A proline, set between a tyrosine and a phenylalanine in a loop, marks this site on an mRNA interferase from the Terrabacteria group. The binder is a helical miniprotein of 94 residues. All structures and binding effects described here are computer predictions, not measurements.

Target sequence: MIRRGDIHSVNLDPTRGSEANKRRPAVIVSNNEANATATRLGRGVITVVPVTSNIERIYPFQVLLAAVDTGLDRNSKAQAEQIRSIAVERVGARLGVVPNAIMLEIDEALRLHLGL

Starting binder: MLSPEERRLFRRVKRIMRLYVRLMHYAMPMKESPEALEEALRLAEEFEEAAKSVTEEEARRYLRSKGYSDKYIDYVMEFAKELVREVKEEARRR

Structure prediction before any mutation:
């Protein structure tokens, strides 16, 4: 089951430039109606925000994901500016969950990045 | 409902916010890219000049109208001040 606010391991290959690459944690941000449809049909897309443990500087379009709050093995950040669509088959195991209060911060970061 | 006066104000703040978002994107790689630093400095100066045309409360009013929480607005506004200082400091190191 893939739900908005869950953190999954995702396969982000192939990538270029400064985009996140390889298998990375990512926050599911697509709506649950779309997530359920893609899962049921075994095809379609899931929208994710990649996560990194590089938290040296956190910008307003990024959100701190504390390990204690999420179940991740280290403090990390969600990078809303690296939002991407991936095939549902690239979504792997669930690694944790973003608390509702922190998902609201991710919503604000997305709004800022996307100009909404 | 926005009055003509409020519409003019919100257009100004929207322009300022676009400058700020652009500034953030160039500032993020500035330690690794002299080109990014040069543009970030130009944008920081443009952002500062444009920001003189509105008060903090006017800017907050726009951001609230877009649905941002007061906590997030506080963060965004304080981050802008810090970021401008950081860009100028980095440029002096070069």
């Amino acid at each position: 089951m893939i739900r908005r606010g869950d953190i999954h391991s995702v396969n982000l290959d192939p990538t270029r430039g400064s985009e996140a690459n390889k298998r990375r944690p990512a926050v599911i941000v697509s709506n649950n109606e779309a997530n359920a449809t893609a899962t049921r049909l075994g095809r379609g897309v899931i929208t994710v925000v990649p996560v990194t443990s590089n938290i040296e500087r956190i910008y307003p379009f990024q959100v701190l994901l504390a390990a204690v709050d999420t179940g991740l093995d280290r403090n990390s950040k969600a990078q809303a500016e690296q939002i991407r669509s991936i095939a549902v088959e690239r979504v792997g195991a669930r690694l944790g969950v973003v608390p509702n209060a922190i998902m609201l911060e991710i919503d604000e970061a997305l709004r800022l990045h996307l100009g909404l | 409902m926005l009055s003509p006066e409020e519409r003019r104000l919100f257009r100004r703040v929207k322009r300022i916010m676009r400058l700020y978002v652009r500034l953030m994107h160039y500032a993020m790689p500035m330690k690794e890219s002299p080109e990014a630093l040069e543009e970030a400095l130009r944008l920081a100066e443009e952002f500062e000049e444009a920001a003189k045309s509105v008060t903090e409360e006017e800017a907050r009013r726009y951001l609230r109208s877009k649905g941002y929480s007061d906590k997030y607005i506080d963060y965004v506004m304080e981050f802008a001040k810090e970021l401008v200082r950081e860009v100028k400091e980095e440029a002096r190191r070069r």

The binder's first and fourth helices meet the target loop from R57 to F61, while binder Y68 and S69 lie against the target helix carrying E108, R111 and L112. Each step is compared with the baseline, the best design so far. In the contacts below, the binder residue comes first and its target partners follow.

H25->K is predicted to benefit binding. The histidine in the first helix packs against F61 and E81; the lysine keeps F61 and hydrogen-bonds to H113, while binder M28 takes up the contact with E81. A long, positive side chain may suit a spot near that glutamate. This variant becomes the baseline.

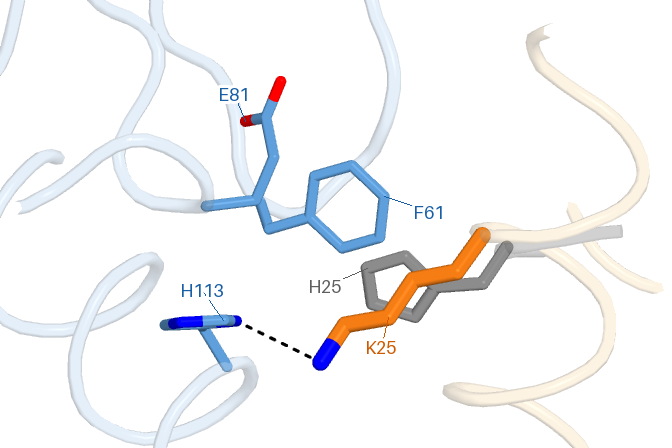
H25->K near target F61, E81 and H113, with the old side chain in gray, the new one in orange and target residues in blue. Throughout, dashed lines are the polar contacts of just the one model drawn; only those that persist from model to model count as bonds in the text.

With E86->D, predicted binding is essentially unchanged. Either acid forms a salt bridge from the fourth helix to R57, so the shorter reach appears sufficient. The baseline keeps E86.

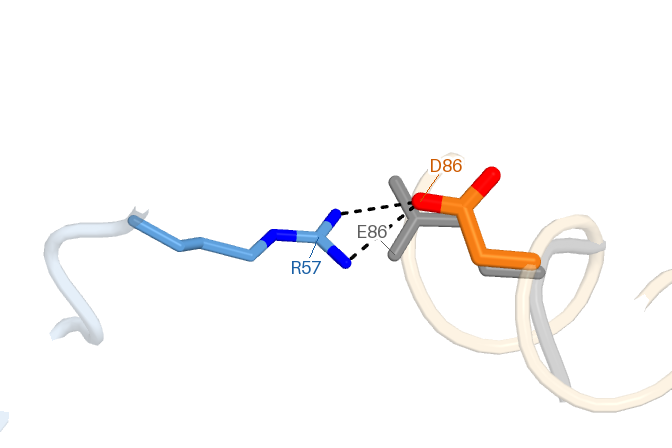
E86->D beside target R57.

In the E45->R variant, modelled binding is about as strong as in the baseline. Neither residue makes steady contact with the target from this position in the second helix, which probably explains why reversing the charge matters so little. It is not adopted.

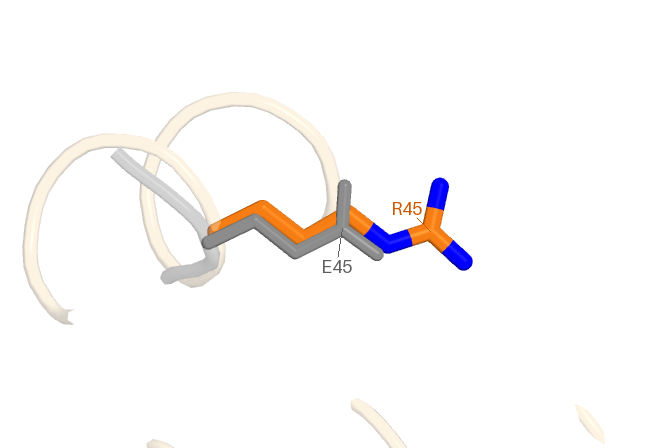
E45->R, with no target residue close enough to draw.

The Y68->R variant is predicted to engage the target less strongly than the baseline. The loop tyrosine packs against E108 and R111 and hydrogen-bonds to the L112 backbone. Arginine keeps R111 and bonds to the L116 backbone instead, but loses E108 and brings its positive charge close to that of R111. Repulsion and the missing ring are likely costs, and Y68 stays.

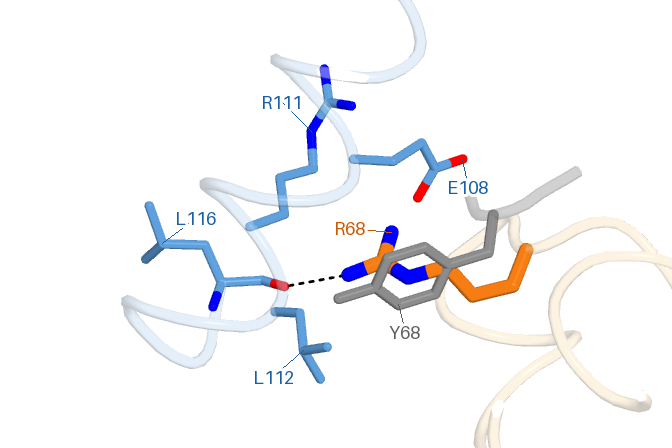
Y68->R among target E108, R111, L112 and L116.

Putting in V21->I + M24->F + V76->L lowers predicted affinity. I21 still meets L112, F24 still covers Y59, P60 and F61, and L76 rests on P60, which the valine only grazes. However, K25 loses F61 and H113, and M28 loses E81. The added bulk may displace the first helix, though no single substitution can be blamed. The set is discarded.

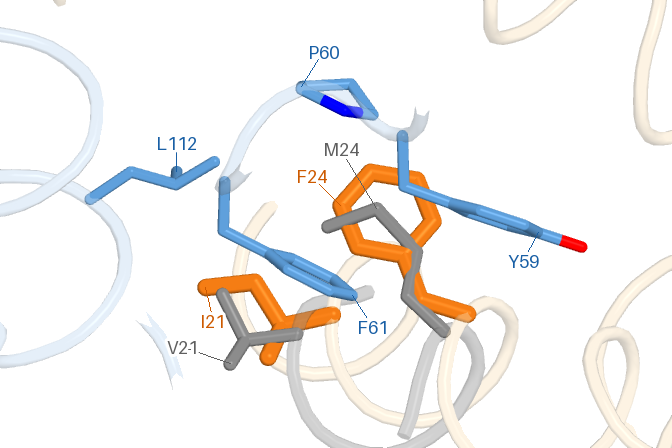
M24->F and V21->I against target Y59, P60, F61 and L112.

K66->Q is neutral for predicted binding. Both residues merely brush R111 and L116 from the third helix, so the side chain seems to contribute little. K66 is retained.

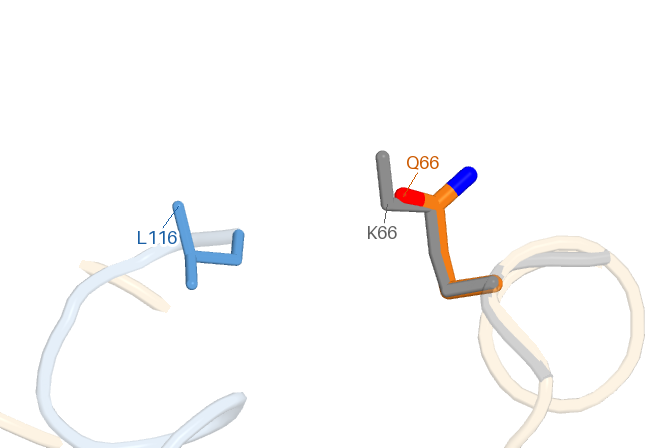
K66->Q near target L116.

With S69->V + K71->Y + E82->L, predicted binding deteriorates sharply, and the variant has no reliable bound position. In the baseline, S69 hydrogen-bonds to E108 through both backbone and side chain, whereas K71 has no stable partner and E82 only skims R57. Losing the serine hydroxyl is a plausible cause, but is not tested alone. None of these is kept.

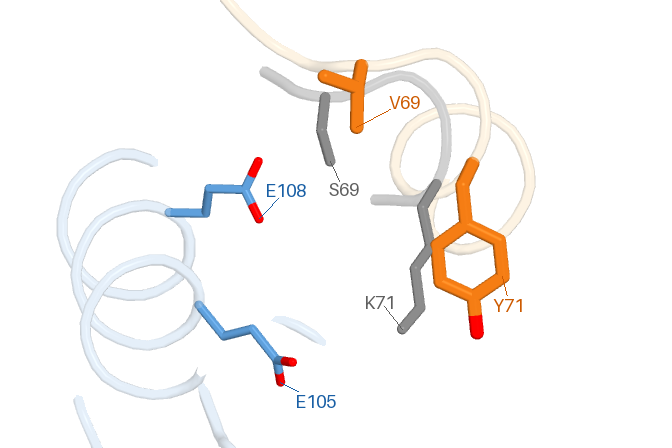
S69->V and K71->Y near target E105 and E108, with the variant overlaid on the baseline's pose.

In the Y20->W + V21->N + F79->M variant, modelled binding is far weaker than in the baseline. Position 20 remains at the fringe of P60, polar N21 gives up the valine's packing against L112, and M79 keeps R57 and P60 but loses Y59. M28 also leaves E81. Binder K71 gains a salt bridge to E105 and Y75 reaches Y59, apparently too little to offset the lost nonpolar contact. The baseline stands.

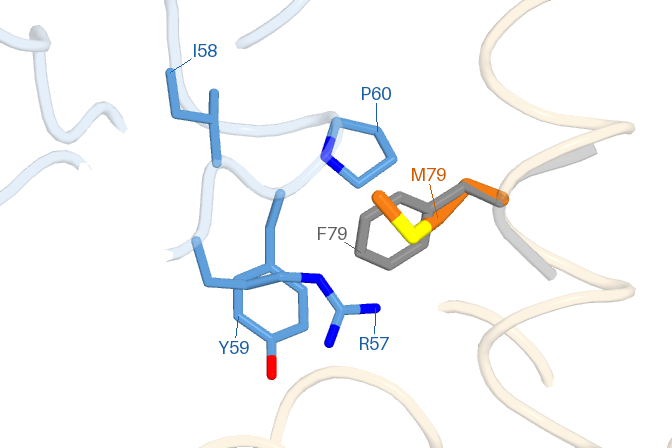
F79->M against target R57, I58, Y59 and P60.

The Y20->N + F79->M + E82->D variant is predicted to engage the target far less strongly. N20 loses a marginal contact with P60, D82 stays at the edge of R57, and M79 here keeps the phenylalanine's partners. M28 loses E81, but G67 gains a backbone hydrogen bond to R111 and Y72 settles against P60 and L112. These contacts do not explain so large a drop. The variant is set aside.

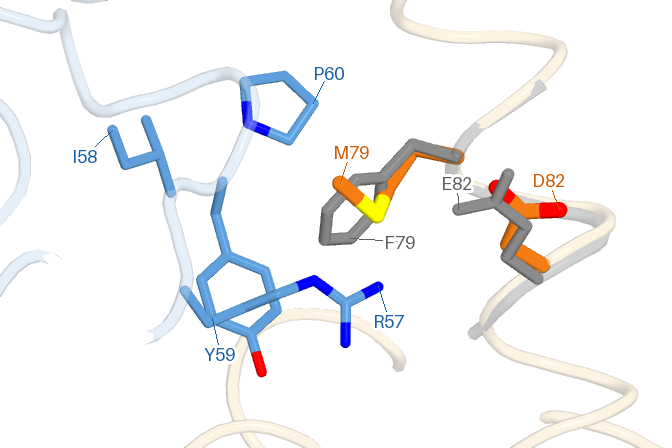
F79->M and E82->D beside the target loop from R57 to P60.

Introducing M24->A + L63->K + Y68->F makes predicted affinity fall steeply. Alanine keeps Y59 and F61 but no longer reaches P60, which binder Y20 now contacts; M28 loses E81 and L83 loses Y59. F68 trades the tyrosine's hydrogen bond for packing against L112, and position 63 stays off the interface. Shrinking M24 may leave a gap, although a charge at 63 could also disturb the binder's fold. The set is not carried forward.

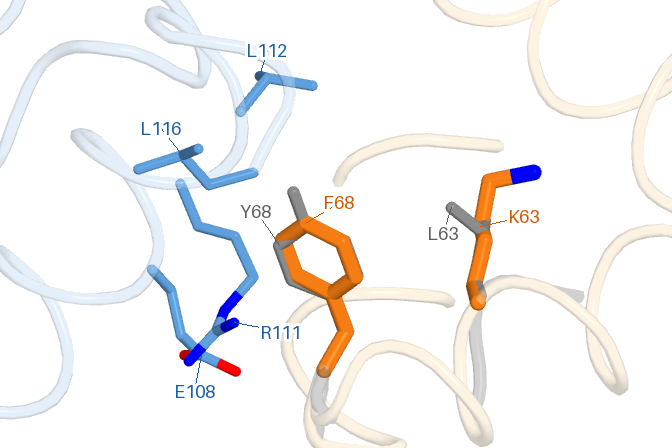
Y68->F and L63->K, with target E108, R111, L112 and L116.

P29->G + E45->R + Y68->F is predicted to benefit binding. Positions 29 and 45 have no steady target contact before or after. F68 again lies against E108, R111 and L112, suggesting that the ring matters more than the hydroxyl. E45->R alone is neutral, so the gain may come from that packing or from replacing a rigid proline in the first helix; the two cannot be separated. All three substitutions enter the baseline.

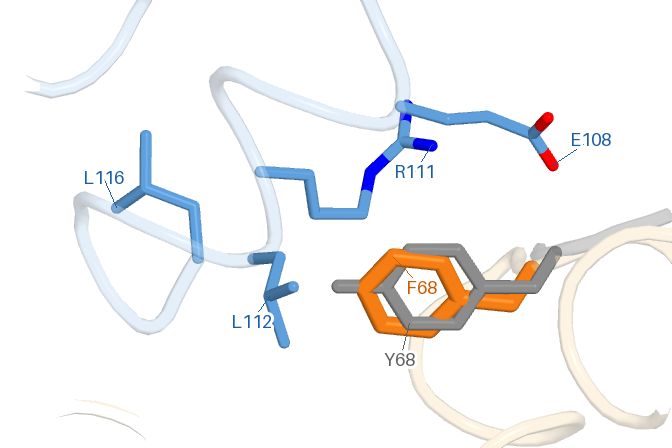
Y68->F against target E108, R111, L112 and L116.

With F79->L, predicted binding deteriorates greatly. The phenylalanine in the fourth helix spans R57, Y59 and P60, while leucine reaches only P60. As the sole substitution, it points to a need for a broad, flat side chain here, beyond simple hydrophobicity. F79 stays.

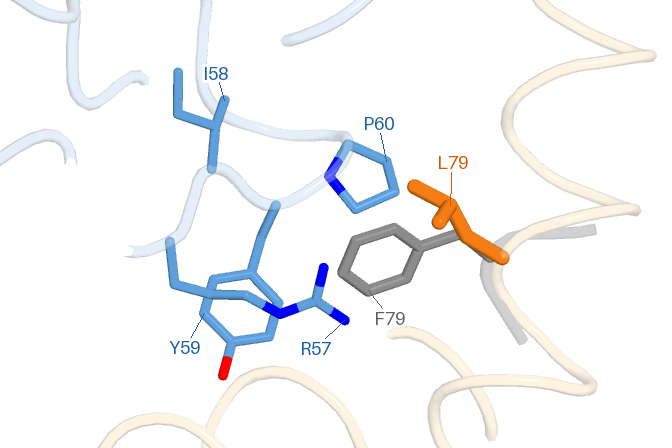
F79->L against target R57, I58, Y59 and P60.

In the K25->V + A27->L + F79->Y variant, modelled binding is weaker than in the baseline. V25 keeps F61 but cannot hydrogen-bond to H113. Y79 retains only P60, and Y75 loses its bond to the I58 backbone, perhaps because the extra hydroxyl shifts the fit. New packing of L27 on Y59 and Y72 on L112 does not appear to compensate. The set is dropped.

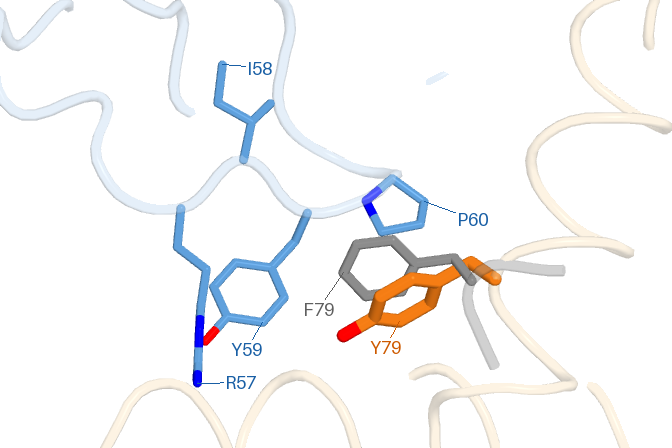
F79->Y beside the target loop from R57 to P60.

The V21->W + M24->Y + F79->M variant is predicted to engage the target much less strongly, with no dependable placement on it. In the baseline, V21 fits against F61 and L112, M24 against Y59 to F61, and F79 against R57, Y59 and P60. Large rings may crowd the first helix just as the F79 ring is removed, but their shares are unknown. The baseline is kept.

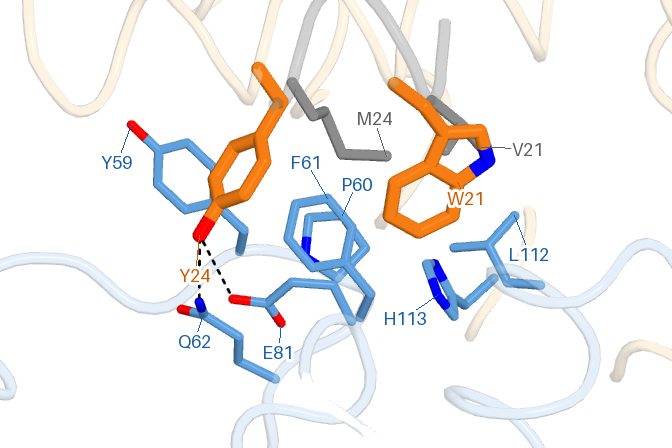
M24->Y and V21->W near target Y59, P60, F61, L112 and H113.

When K25->R goes in, predicted affinity holds. Arginine packs against F61 without the hydrogen bond to H113, suggesting that length and positive charge matter more than that particular bond. K25 remains.

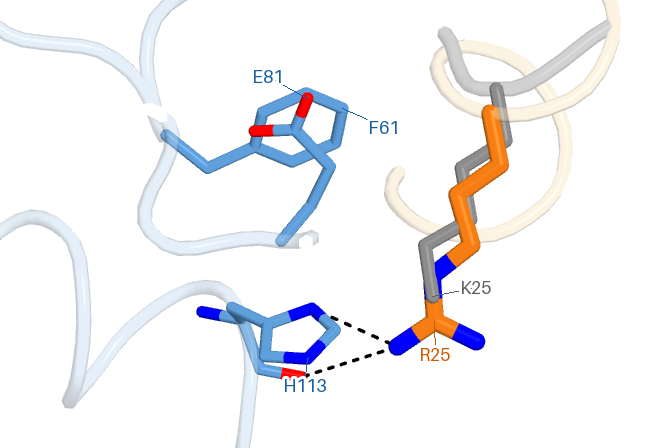
K25->R near target F61, E81 and H113.

Y75->L is about neutral for predicted binding. Leucine keeps P60 from the fourth helix but loses the hydrogen bond to the I58 backbone, while Y72 gains contact with L112. The bond may be dispensable, or offset by the new packing. Y75 is retained.

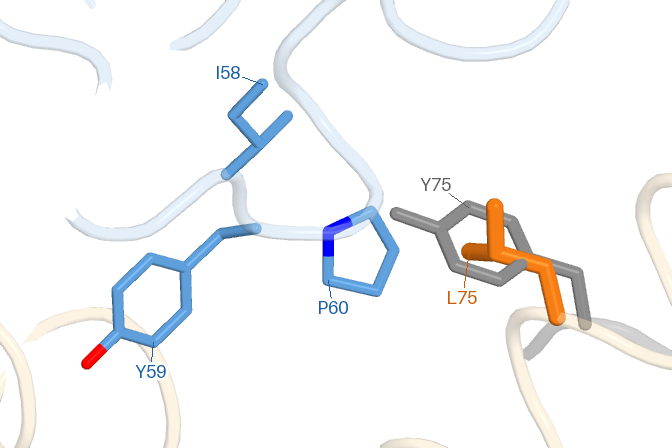
Y75->L beside target I58, Y59 and P60.

With E86->D, now on the updated baseline, predicted binding again stays about the same. The salt bridge to R57 persists, and the K66 backbone loses a hydrogen bond to R111 at no evident cost. E86 stays.

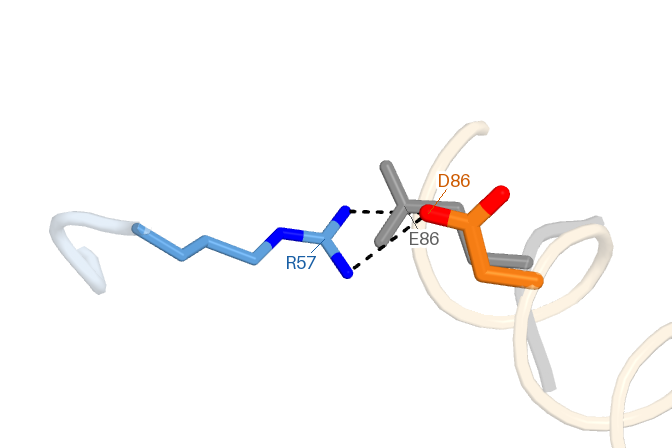
E86->D next to target R57.

The best design carries H25->K + P29->G + E45->R + Y68->F. It is predicted to bind far better than the starting binder, and its interface is modelled with confidence.

Final binder: MLSPEERRLFRRVKRIMRLYVRLMKYAMGMKESPEALEEALRLAREFEEAAKSVTEEEARRYLRSKGFSDKYIDYVMEFAKELVREVKEEARRR

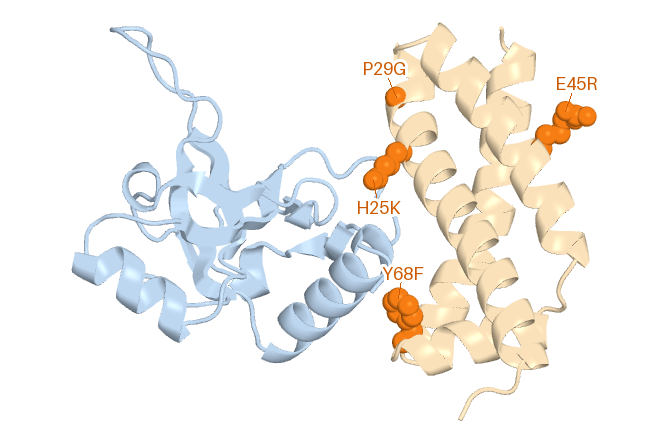
The final complex, with the target in pale blue, the binder in pale orange and side chains that differ from the start as orange spheres.

The predictions favor a binder that closely covers the target's Y59, P60 and F61. Phenylalanine at binder position 79 has the clearest support, and V21, M24, M28 and L83 supply further nonpolar packing. Position 25 suits lysine or arginine. Against the target helix, the favored arrangement is an uncharged aromatic ring at 68, with S69 hydrogen-bonding to E108 and Y72 bridging E108 and the P60 backbone. Either acid at 86 pairs with R57, and 75 accepts tyrosine or leucine.

The predictions argue against leucine at 79 and against arginine at 68, next to target R111. They also caution against methionine or tyrosine at 79, bulky or polar residues at 21, resizing M24 and removing the S69 hydroxyl, though that evidence comes only from combined substitutions.